# Fitting an antibody to an EthD family reductase

How can an antibody grip a surface where acidic, basic and aromatic side chains crowd together on a helix, with proline and methionine in neighboring loops? This site on an EthD family reductase from Streptomyces apricus poses that problem.

Target: MIKMVMTLKRREGMTHDEFTHYQRNVHRPLLMSIPEAEQYIRRFVVSYPVPVPNCPEPDYDSVVETWFDTMDDLNALLFSENFLKTVDPDHKNFVDLNSFGSIISEEEVVIGADLTG

Starting Fv: VH: EVQLQESGPSLVKPSQTLSLTCSVTGDSVDIGFWSWIRKFPGNKLEYMGYIDFLEDTYYHPSLKSRISITRDTSKNQYYLQLNSVTTEDTATYYCARLGFDYWGQGTSVTVSS VL: DIVLTQSPATLSVTPGDSVSLSCRASQSVESDLHWYQQKSHESPRLLIKYASRLASGIPSRFSGSGSGTDFTLSINSVETEDFGMYFCQQSYSEPTTFGGGTKLEIK

The two are predicted to dock like this:
Amino acid sequence: MIKMVMTLKRREGMTHDEFTHYQRNVHRPLLMSIPEAEQYIRRFVVSYPVPVPNCPEPDYDSVVETWFDTMDDLNALLFSENFLKTVDPDHKNFVDLNSFGSIISEEEVVIGADLTG
Amino acid sequence: EVQLQESGPSLVKPSQTLSLTCSVTGDSVDIGFWSWIRKFPGNKLEYMGYIDFLEDTYYHPSLKSRISITRDTSKNQYYLQLNSVTTEDTATYYCARLGFDYWGQGTSVTVSS
Amino acid sequence: DIVLTQSPATLSVTPGDSVSLSCRASQSVESDLHWYQQKSHESPRLLIKYASRLASGIPSRFSGSGSGTDFTLSINSVETEDFGMYFCQQSYSEPTTFGGGTKLEIK
């Protein structure tokens, strides 16, 4: 099981609410519209920051986690024509690409191996 | 300081087109989502729709056949056009950026013969 | 459309009382529920964002709680400036919708 983690910051001039709206109502449906997303994505989770008293504003507007069975499945999505020509180019419409971060990782579950959701 | 200000007629006859302008200062309409909301007599709020920075629009399904939202980035304005109005369109009309932290003062529109 | 049902429709209180206003959604909106105050002849003012996050400049006597379908706006020790209409709004699903409002009035 391979997981891609992406950290997303809203583009200059966009508010957090507008970023969240775009990601939920424009970008996410666009991703889910391509056949490779249904075929290869096993789990897709978006985390939105919550305010924490006495802490600085978060550096990111969302964190996206996407699970795949194998590295080959991850590559089959990310290098597909549908992803490269329609989904990936949409990131510039709402994401500050200079602040974009990603890792491809394997999870080690230390606590909570039986959590759902 | 971000400010939004509605302008347009306060009285419109049935079957005519209602046209309103939102003038924005302290922020730019060439990014973000720019909305129209109305409040009916009896204090019911209805979200009408928005135009975004890609010029894509969203319209409430009940209004989709009659509504148009446009913008002019050179004037930093965006507009509401509501066709074929009836007395049921009598309301106070607000412009607001999505997230609704800032609203215009509202403009009262009466549809009456 | 997601229907937001606010109760009570009217709440009559004396300044200094503590009150709670309810908003119930017809389906889960997770935490994407927001609260607004509107006084006579004014524009709506954002009070609470994302169920429990106090908006900038809003007094700490206001608080929000809930998730899913059941949400509460609480006002601890109502002040005379708090009388007016209160609306909830969901941003979870298009179209965004508002509740019918609760009128907070002086007893």

All structures and outcomes here come from computed predictions, not from measurements of affinity. Numbering is sequential along each chain. Binder residues are marked VH or VL, and unmarked residues are the target's. Each mutant is made from and compared with the current lead, initially the starting Fv.

## The helix and its flanks

Problem: VH Phe33 contacts Glu18, His21 and Tyr22; VH Tyr50, His21; VH Leu98, Asp17, Glu18 and His21; and VL Arg53, Pro49 and Pro51. What follows from VH F33R, Y50F and L98I with VL R53Y?

Solution: The mutant is far less likely to bind, by the model. No reliable pose emerges, and no single substitution can be blamed.

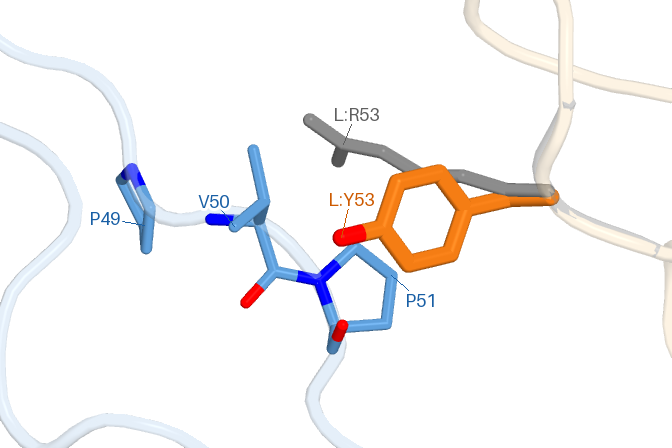
VL R53Y, overlaid on the earlier pose near Pro49, Val50 and Pro51, with the old side chain gray, the new orange and target residues blue. Only one of the repeated predictions is pictured each time, with dashes for its possible hydrogen bonds; the text follows the consensus of the predictions, so the two can differ.

Problem: VH Leu98 rests against Asp17, Glu18 and His21. What does VH L98M do alone?

Solution: It is predicted to weaken binding greatly. Its placement is uncertain, so contacts cannot explain why.

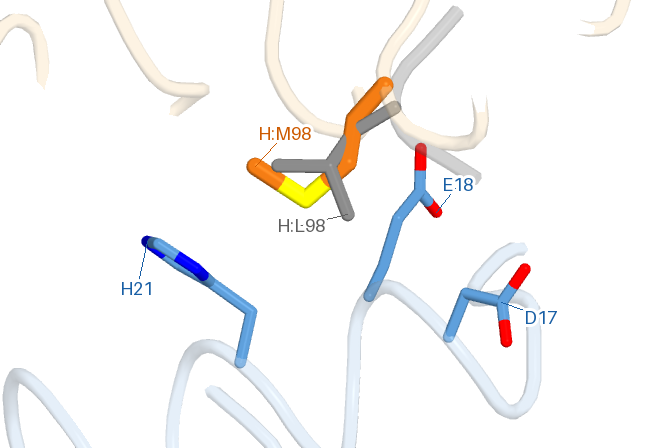
VH L98M beside Asp17, Glu18 and His21.

Problem: VH Ile31 touches Arg11, Gly13 and Met14, VH Leu54 touches Asn93, and VL Ser52 has no steady partner. How do VH I31V and L54R with VL S52I fare?

Solution: Predicted binding is about unchanged, and the lead stays. VH Val31 keeps only Gly13, VH Arg54 meets Tyr22 and Val26, and VL Ile52 reaches Pro51 and Pro53. Gains may offset losses.

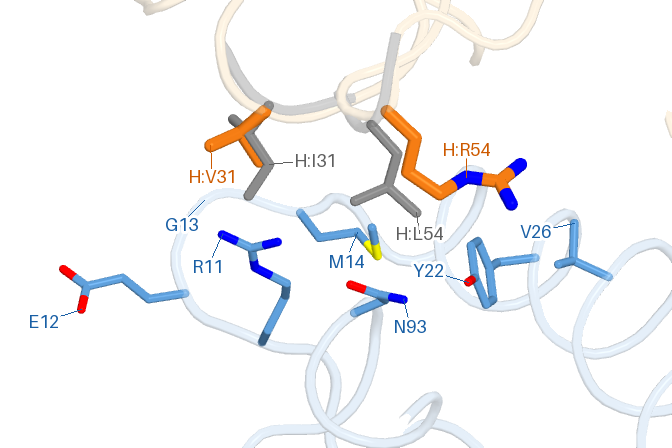
VH I31V and L54R near Gly13, Tyr22 and Val26.

Problem: VH Ile31 lies along Arg11, Gly13 and Met14, VH Phe53 contacts Met14, Tyr22 and Asn93, and VL Asp32 pairs with Arg24. What about VH I31M and F53M with VL D32G?

Solution: Expected affinity is similar, so the lead stands. VH Met31 preserves its contacts, but VH Met53 loses Asn93 and the salt bridge disappears. New packing of VH Leu54 on Tyr22 and VL Tyr92 on Arg24 may compensate.

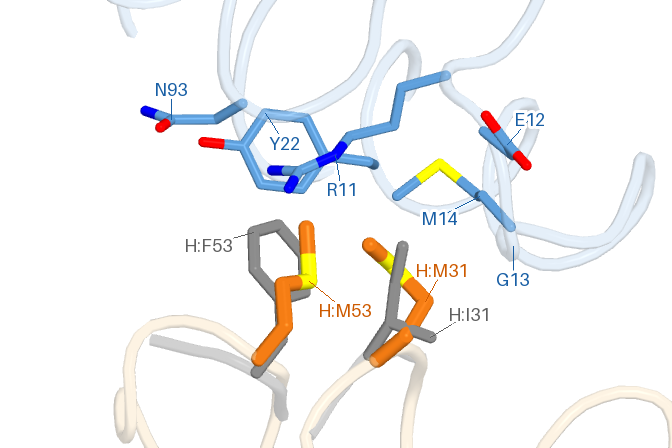
VH I31M and F53M near Met14, Tyr22 and Asn93.

Problem: VH Gly32 grazes Glu18, VL Asp32 pairs with Arg24, and VL Ser52 lacks a partner. What do VH G32H with VL D32E and S52I do?

Solution: They are predicted to strengthen binding, making this the current lead. VH His32 hydrogen-bonds to Glu18, which loses its salt bridge to VH Arg97. VL Glu32 retains Arg24, VL Ile52 covers Pro51 and Pro53, and VL Arg53 pairs with Glu57. Polar and nonpolar gains may both contribute.

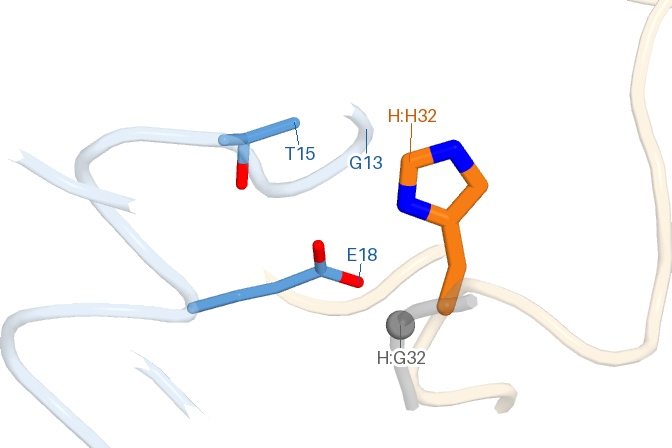
VH G32H beside Gly13, Thr15 and Glu18.

## Around Tyr22 and Asp17

Problem: VH Phe53 contacts Arg11, Met14, Tyr22 and Asn93; VH Leu54, Asn93; VH Gly99, marginally Asp17; and VL Ile52, Pro51 and Pro53. How do VH F53Y, L54K and G99A with VL I52P compare?

Solution: The mutant underperforms badly in silico. VH Tyr53 and VH Lys54 add hydrogen bonds, but VL Pro52 leaves the prolines and Tyr22 loses aromatic neighbors. Lost packing may outweigh the new bonds.

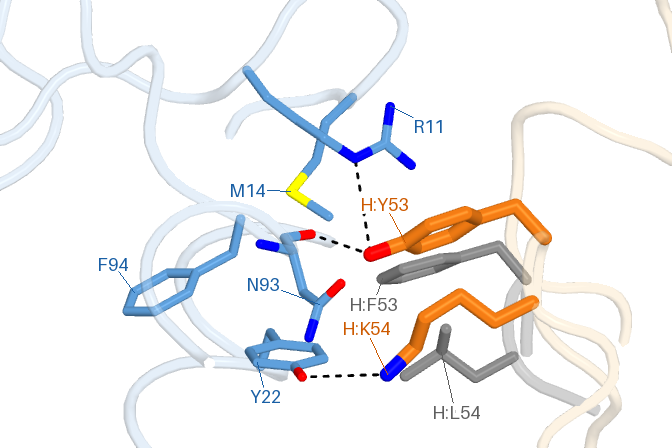
VH F53Y and L54K near Arg11, Tyr22 and Asn93.

Problem: VH Phe53 sits against Tyr22 and its neighbors, VH Gly99 skims Asp17, VL Ser31 brushes Val50, and VL Glu32 pairs with Arg24. What of VH F53V and G99P with VL S31T and E32L?

Solution: They are expected to reduce affinity sharply. The pose is unresolved, though removing a ring and a charge while stiffening a loop could all hurt.

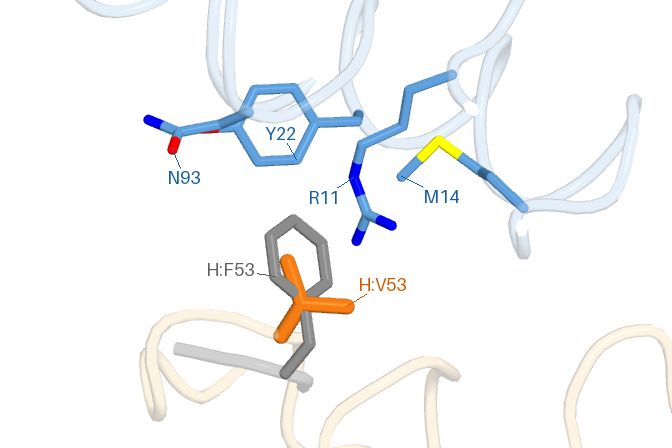
VH F53V near Met14, Tyr22 and Asn93.

Problem: VH Phe53 and VH Leu54 share Asn93, VL Tyr50 contacts His16, Asp17 and Pro51, and VL Tyr92 grazes Arg24. What follows from VH F53Y and L54V with VL Y50I and Y92R?

Solution: Binding becomes far less likely, by the model, with no dependable pose. VL Ile50 cannot keep the side-chain hydrogen bond to Asp17, and VL Arg92 might repel Arg24.

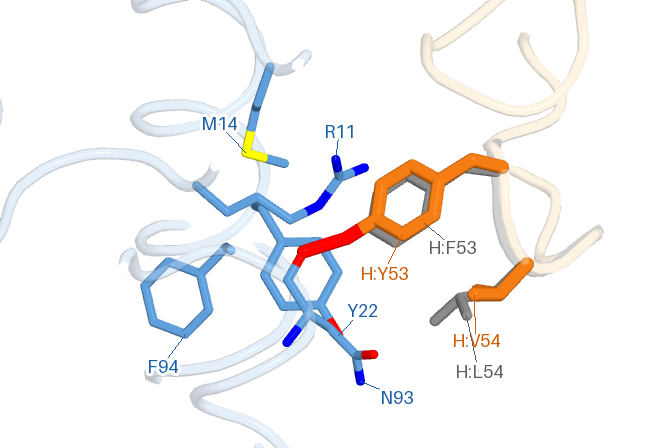
VH F53Y and L54V near Tyr22 and Asn93.

Problem: VH Leu98 leans on Asp17, Glu18 and His21. How does VH L98P fare?

Solution: It is predicted to destabilize the complex severely, leaving contacts uncertain. Proline restricts the backbone and may distort CDR-H3.

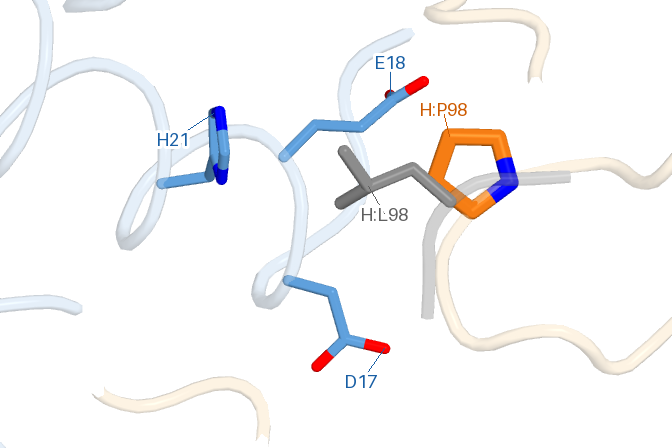
VH L98P beside Asp17, Glu18 and His21.

Problem: The framework residue VL Lys49 forms a salt bridge with Asp17. What does VL K49Y do?

Solution: Much weaker binding is predicted. VL Tyr49 hydrogen-bonds to Glu57 instead, and Asp17 also loses VH Leu98. A neutral ring apparently cannot replace this charge pairing.

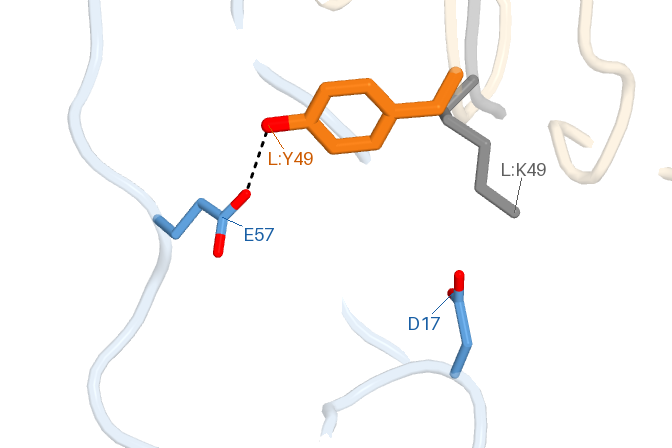
VL K49Y with Asp17 and Glu57.

Problem: VH Phe33 lies against Glu18, His21 and Tyr22, with a backbone hydrogen bond to Glu18. What about VH F33N?

Solution: A large reduction in affinity is expected. No trustworthy pose results, but small, polar asparagine probably cannot reproduce the ring's packing.

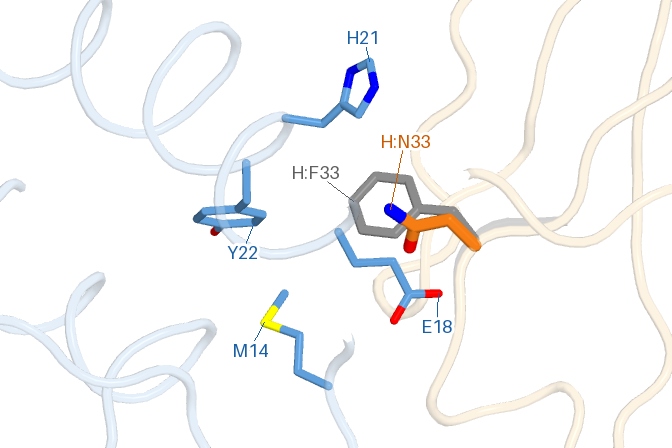
VH F33N near Glu18, His21 and Tyr22.

## From the Tyr48 loop across the helix

Problem: VL Glu30 makes no lasting target contact. How does VL E30L compare?

Solution: It outperforms in silico and becomes the current lead. VL Leu30 settles against Tyr48, and VL Tyr92 gains a backbone hydrogen bond to Arg24. Leucine likely suits the aromatic surface better than a carboxylate does.

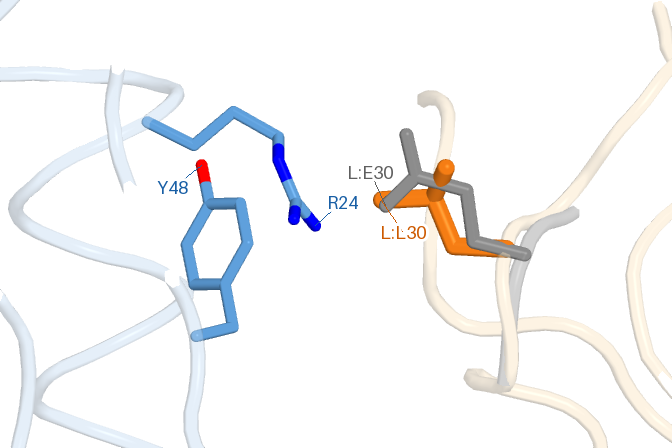
VL E30L with Arg24 and Tyr48.

Problem: VH Tyr50 hydrogen-bonds to His21, VH Gly99 skims Asp17, VL Leu30 touches Tyr48, and VL Tyr50 contacts His16, Asp17 and Pro51. What do VH Y50H and G99R with VL L30E and Y50W do?

Solution: The model finds binding much less likely and settles on no pose. Reversing the previous gain probably hurts, and the bulkier residues may crowd Asp17.

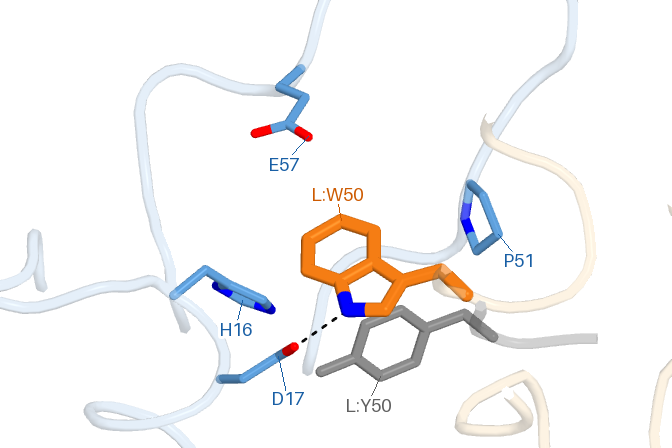
VL Y50W near His16, Asp17 and Pro51.

Problem: VH Leu54 now touches Tyr22, VH Leu98 contacts Asp17, Glu18 and His21, and VH Glu55 and VH Asp101 lack steady partners. What follows from VH L54R, E55G, L98M and D101E?

Solution: Together they are predicted to stabilize the complex, and all enter the current lead. VH Arg54 hydrogen-bonds to Tyr22, VH Met98 keeps Glu18 and His21, and the other two remain unengaged. The new bond may help, but no substitution is isolated. VH L98M fared poorly alone in the starting Fv, so context seems to matter.

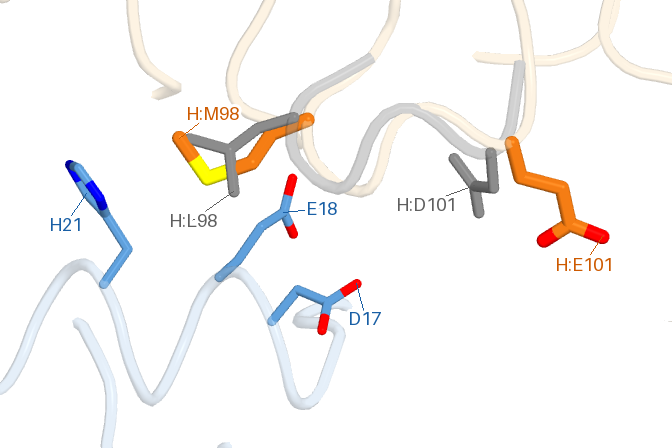
VH L98M and D101E near Asp17, Glu18 and His21.

Problem: VH His32 hydrogen-bonds to Glu18, VH Phe53 contacts Met14, Tyr22 and Asn93, and VL Glu32 pairs with Arg24. What about VH H32N and F53L with VL E32K?

Solution: Predicted binding weakens drastically, and the geometry is unclear. VL Lys32 may repel Arg24, while the smaller VH residues could lose packing.

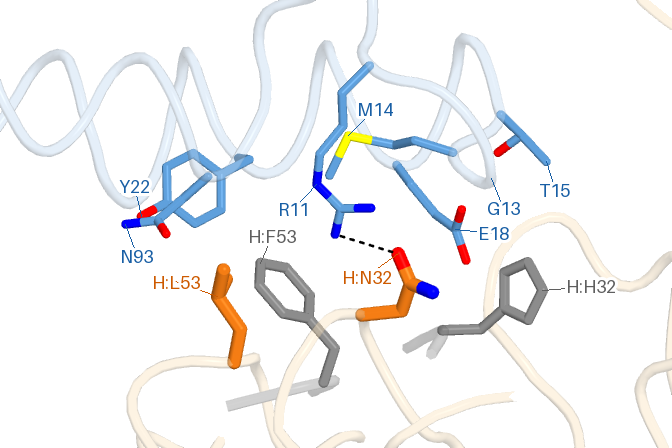
VH F53L and H32N near Met14, Glu18 and Tyr22.

Problem: VH Arg54 hydrogen-bonds to Tyr22, VL Leu30 touches Tyr48, and VL Tyr50 contacts His16, Asp17 and Pro51. How do VH R54W with VL L30V and Y50H fare?

Solution: This mutant underperforms by a wide margin in silico. VH Trp54 meets Tyr22 and Asn93 without hydrogen bonding, and VH Phe53 loses both. VL Val30 misses Tyr48, and VL His50 loses His16. These losses plausibly add up.

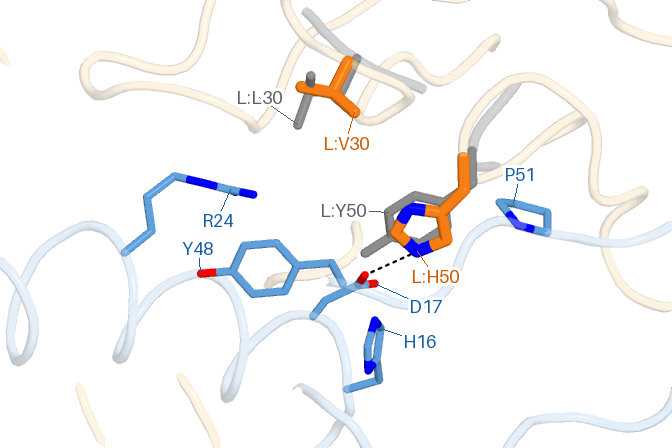
VL Y50H and L30V near His16, Asp17 and Tyr48.

Problem: VH Phe53 contacts Met14, Tyr22 and Asn93. What does VH F53M do alone?

Solution: It is expected to reduce affinity. VH Met53 loses Asn93, although VH Arg54 gains a salt bridge with Asp90. The ring probably fills this space better, a cost that accompanying substitutions may have masked earlier.

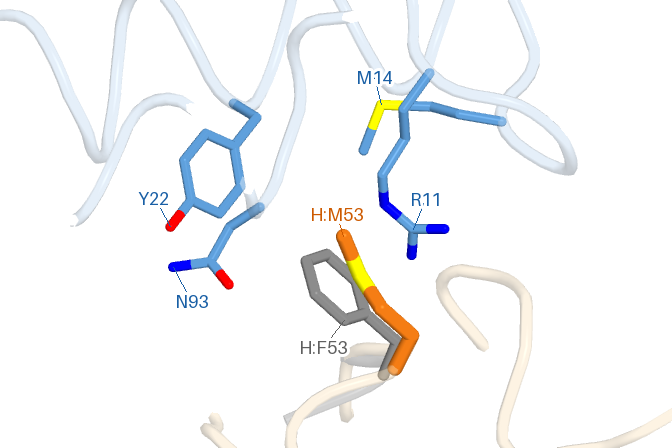
VH F53M near Met14, Tyr22 and Asn93.

## The whole interface

The best design carries VH G32H, L54R, E55G, L98M and D101E with VL E30L, D32E and S52I. By the model, it is far more likely to bind than the starting Fv, and its interface is confidently predicted.

Final Fv: VH: EVQLQESGPSLVKPSQTLSLTCSVTGDSVDIHFWSWIRKFPGNKLEYMGYIDFRGDTYYHPSLKSRISITRDTSKNQYYLQLNSVTTEDTATYYCARMGFEYWGQGTSVTVSS VL: DIVLTQSPATLSVTPGDSVSLSCRASQSVLSELHWYQQKSHESPRLLIKYAIRLASGIPSRFSGSGSGTDFTLSINSVETEDFGMYFCQQSYSEPTTFGGGTKLEIK

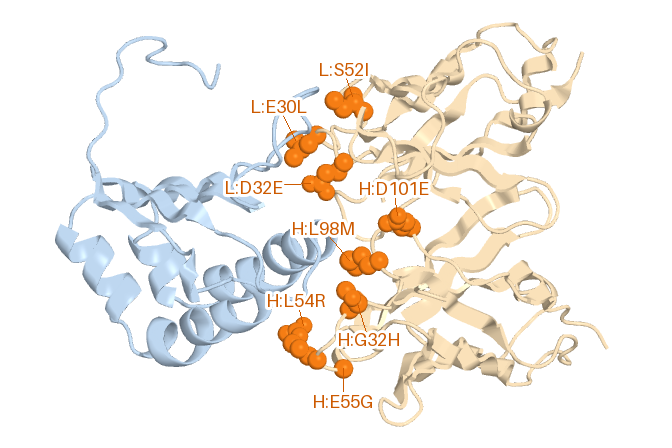
The final complex, with the target pale blue, the binder pale orange and side chains changed from the start as orange spheres.

The predictions favor aromatic packing on the helix, bordered by complementary charges and nonpolar loop contacts. Single substitutions give the clearest support: VH Phe33 and VH Phe53 around Tyr22, positive VL Lys49 at Asp17, and hydrophobic VL Leu30 on Tyr48.

Combined substitutions suggest, less firmly, hydrogen bonds from VH His32 to Glu18, VH Tyr50 to His21, VH Arg54 to Tyr22 and VL Tyr50 to Asp17. They also point to acidic VL Glu32 at Arg24 and nonpolar VL Ile52 over Pro51 and Pro53. VH position 98 accepts leucine or, depending on context, methionine.

The predictions disfavor proline in CDR-H3, replacing the central phenylalanines, removing the charged partner of Asp17, and trading packing for extra hydrogen bonds.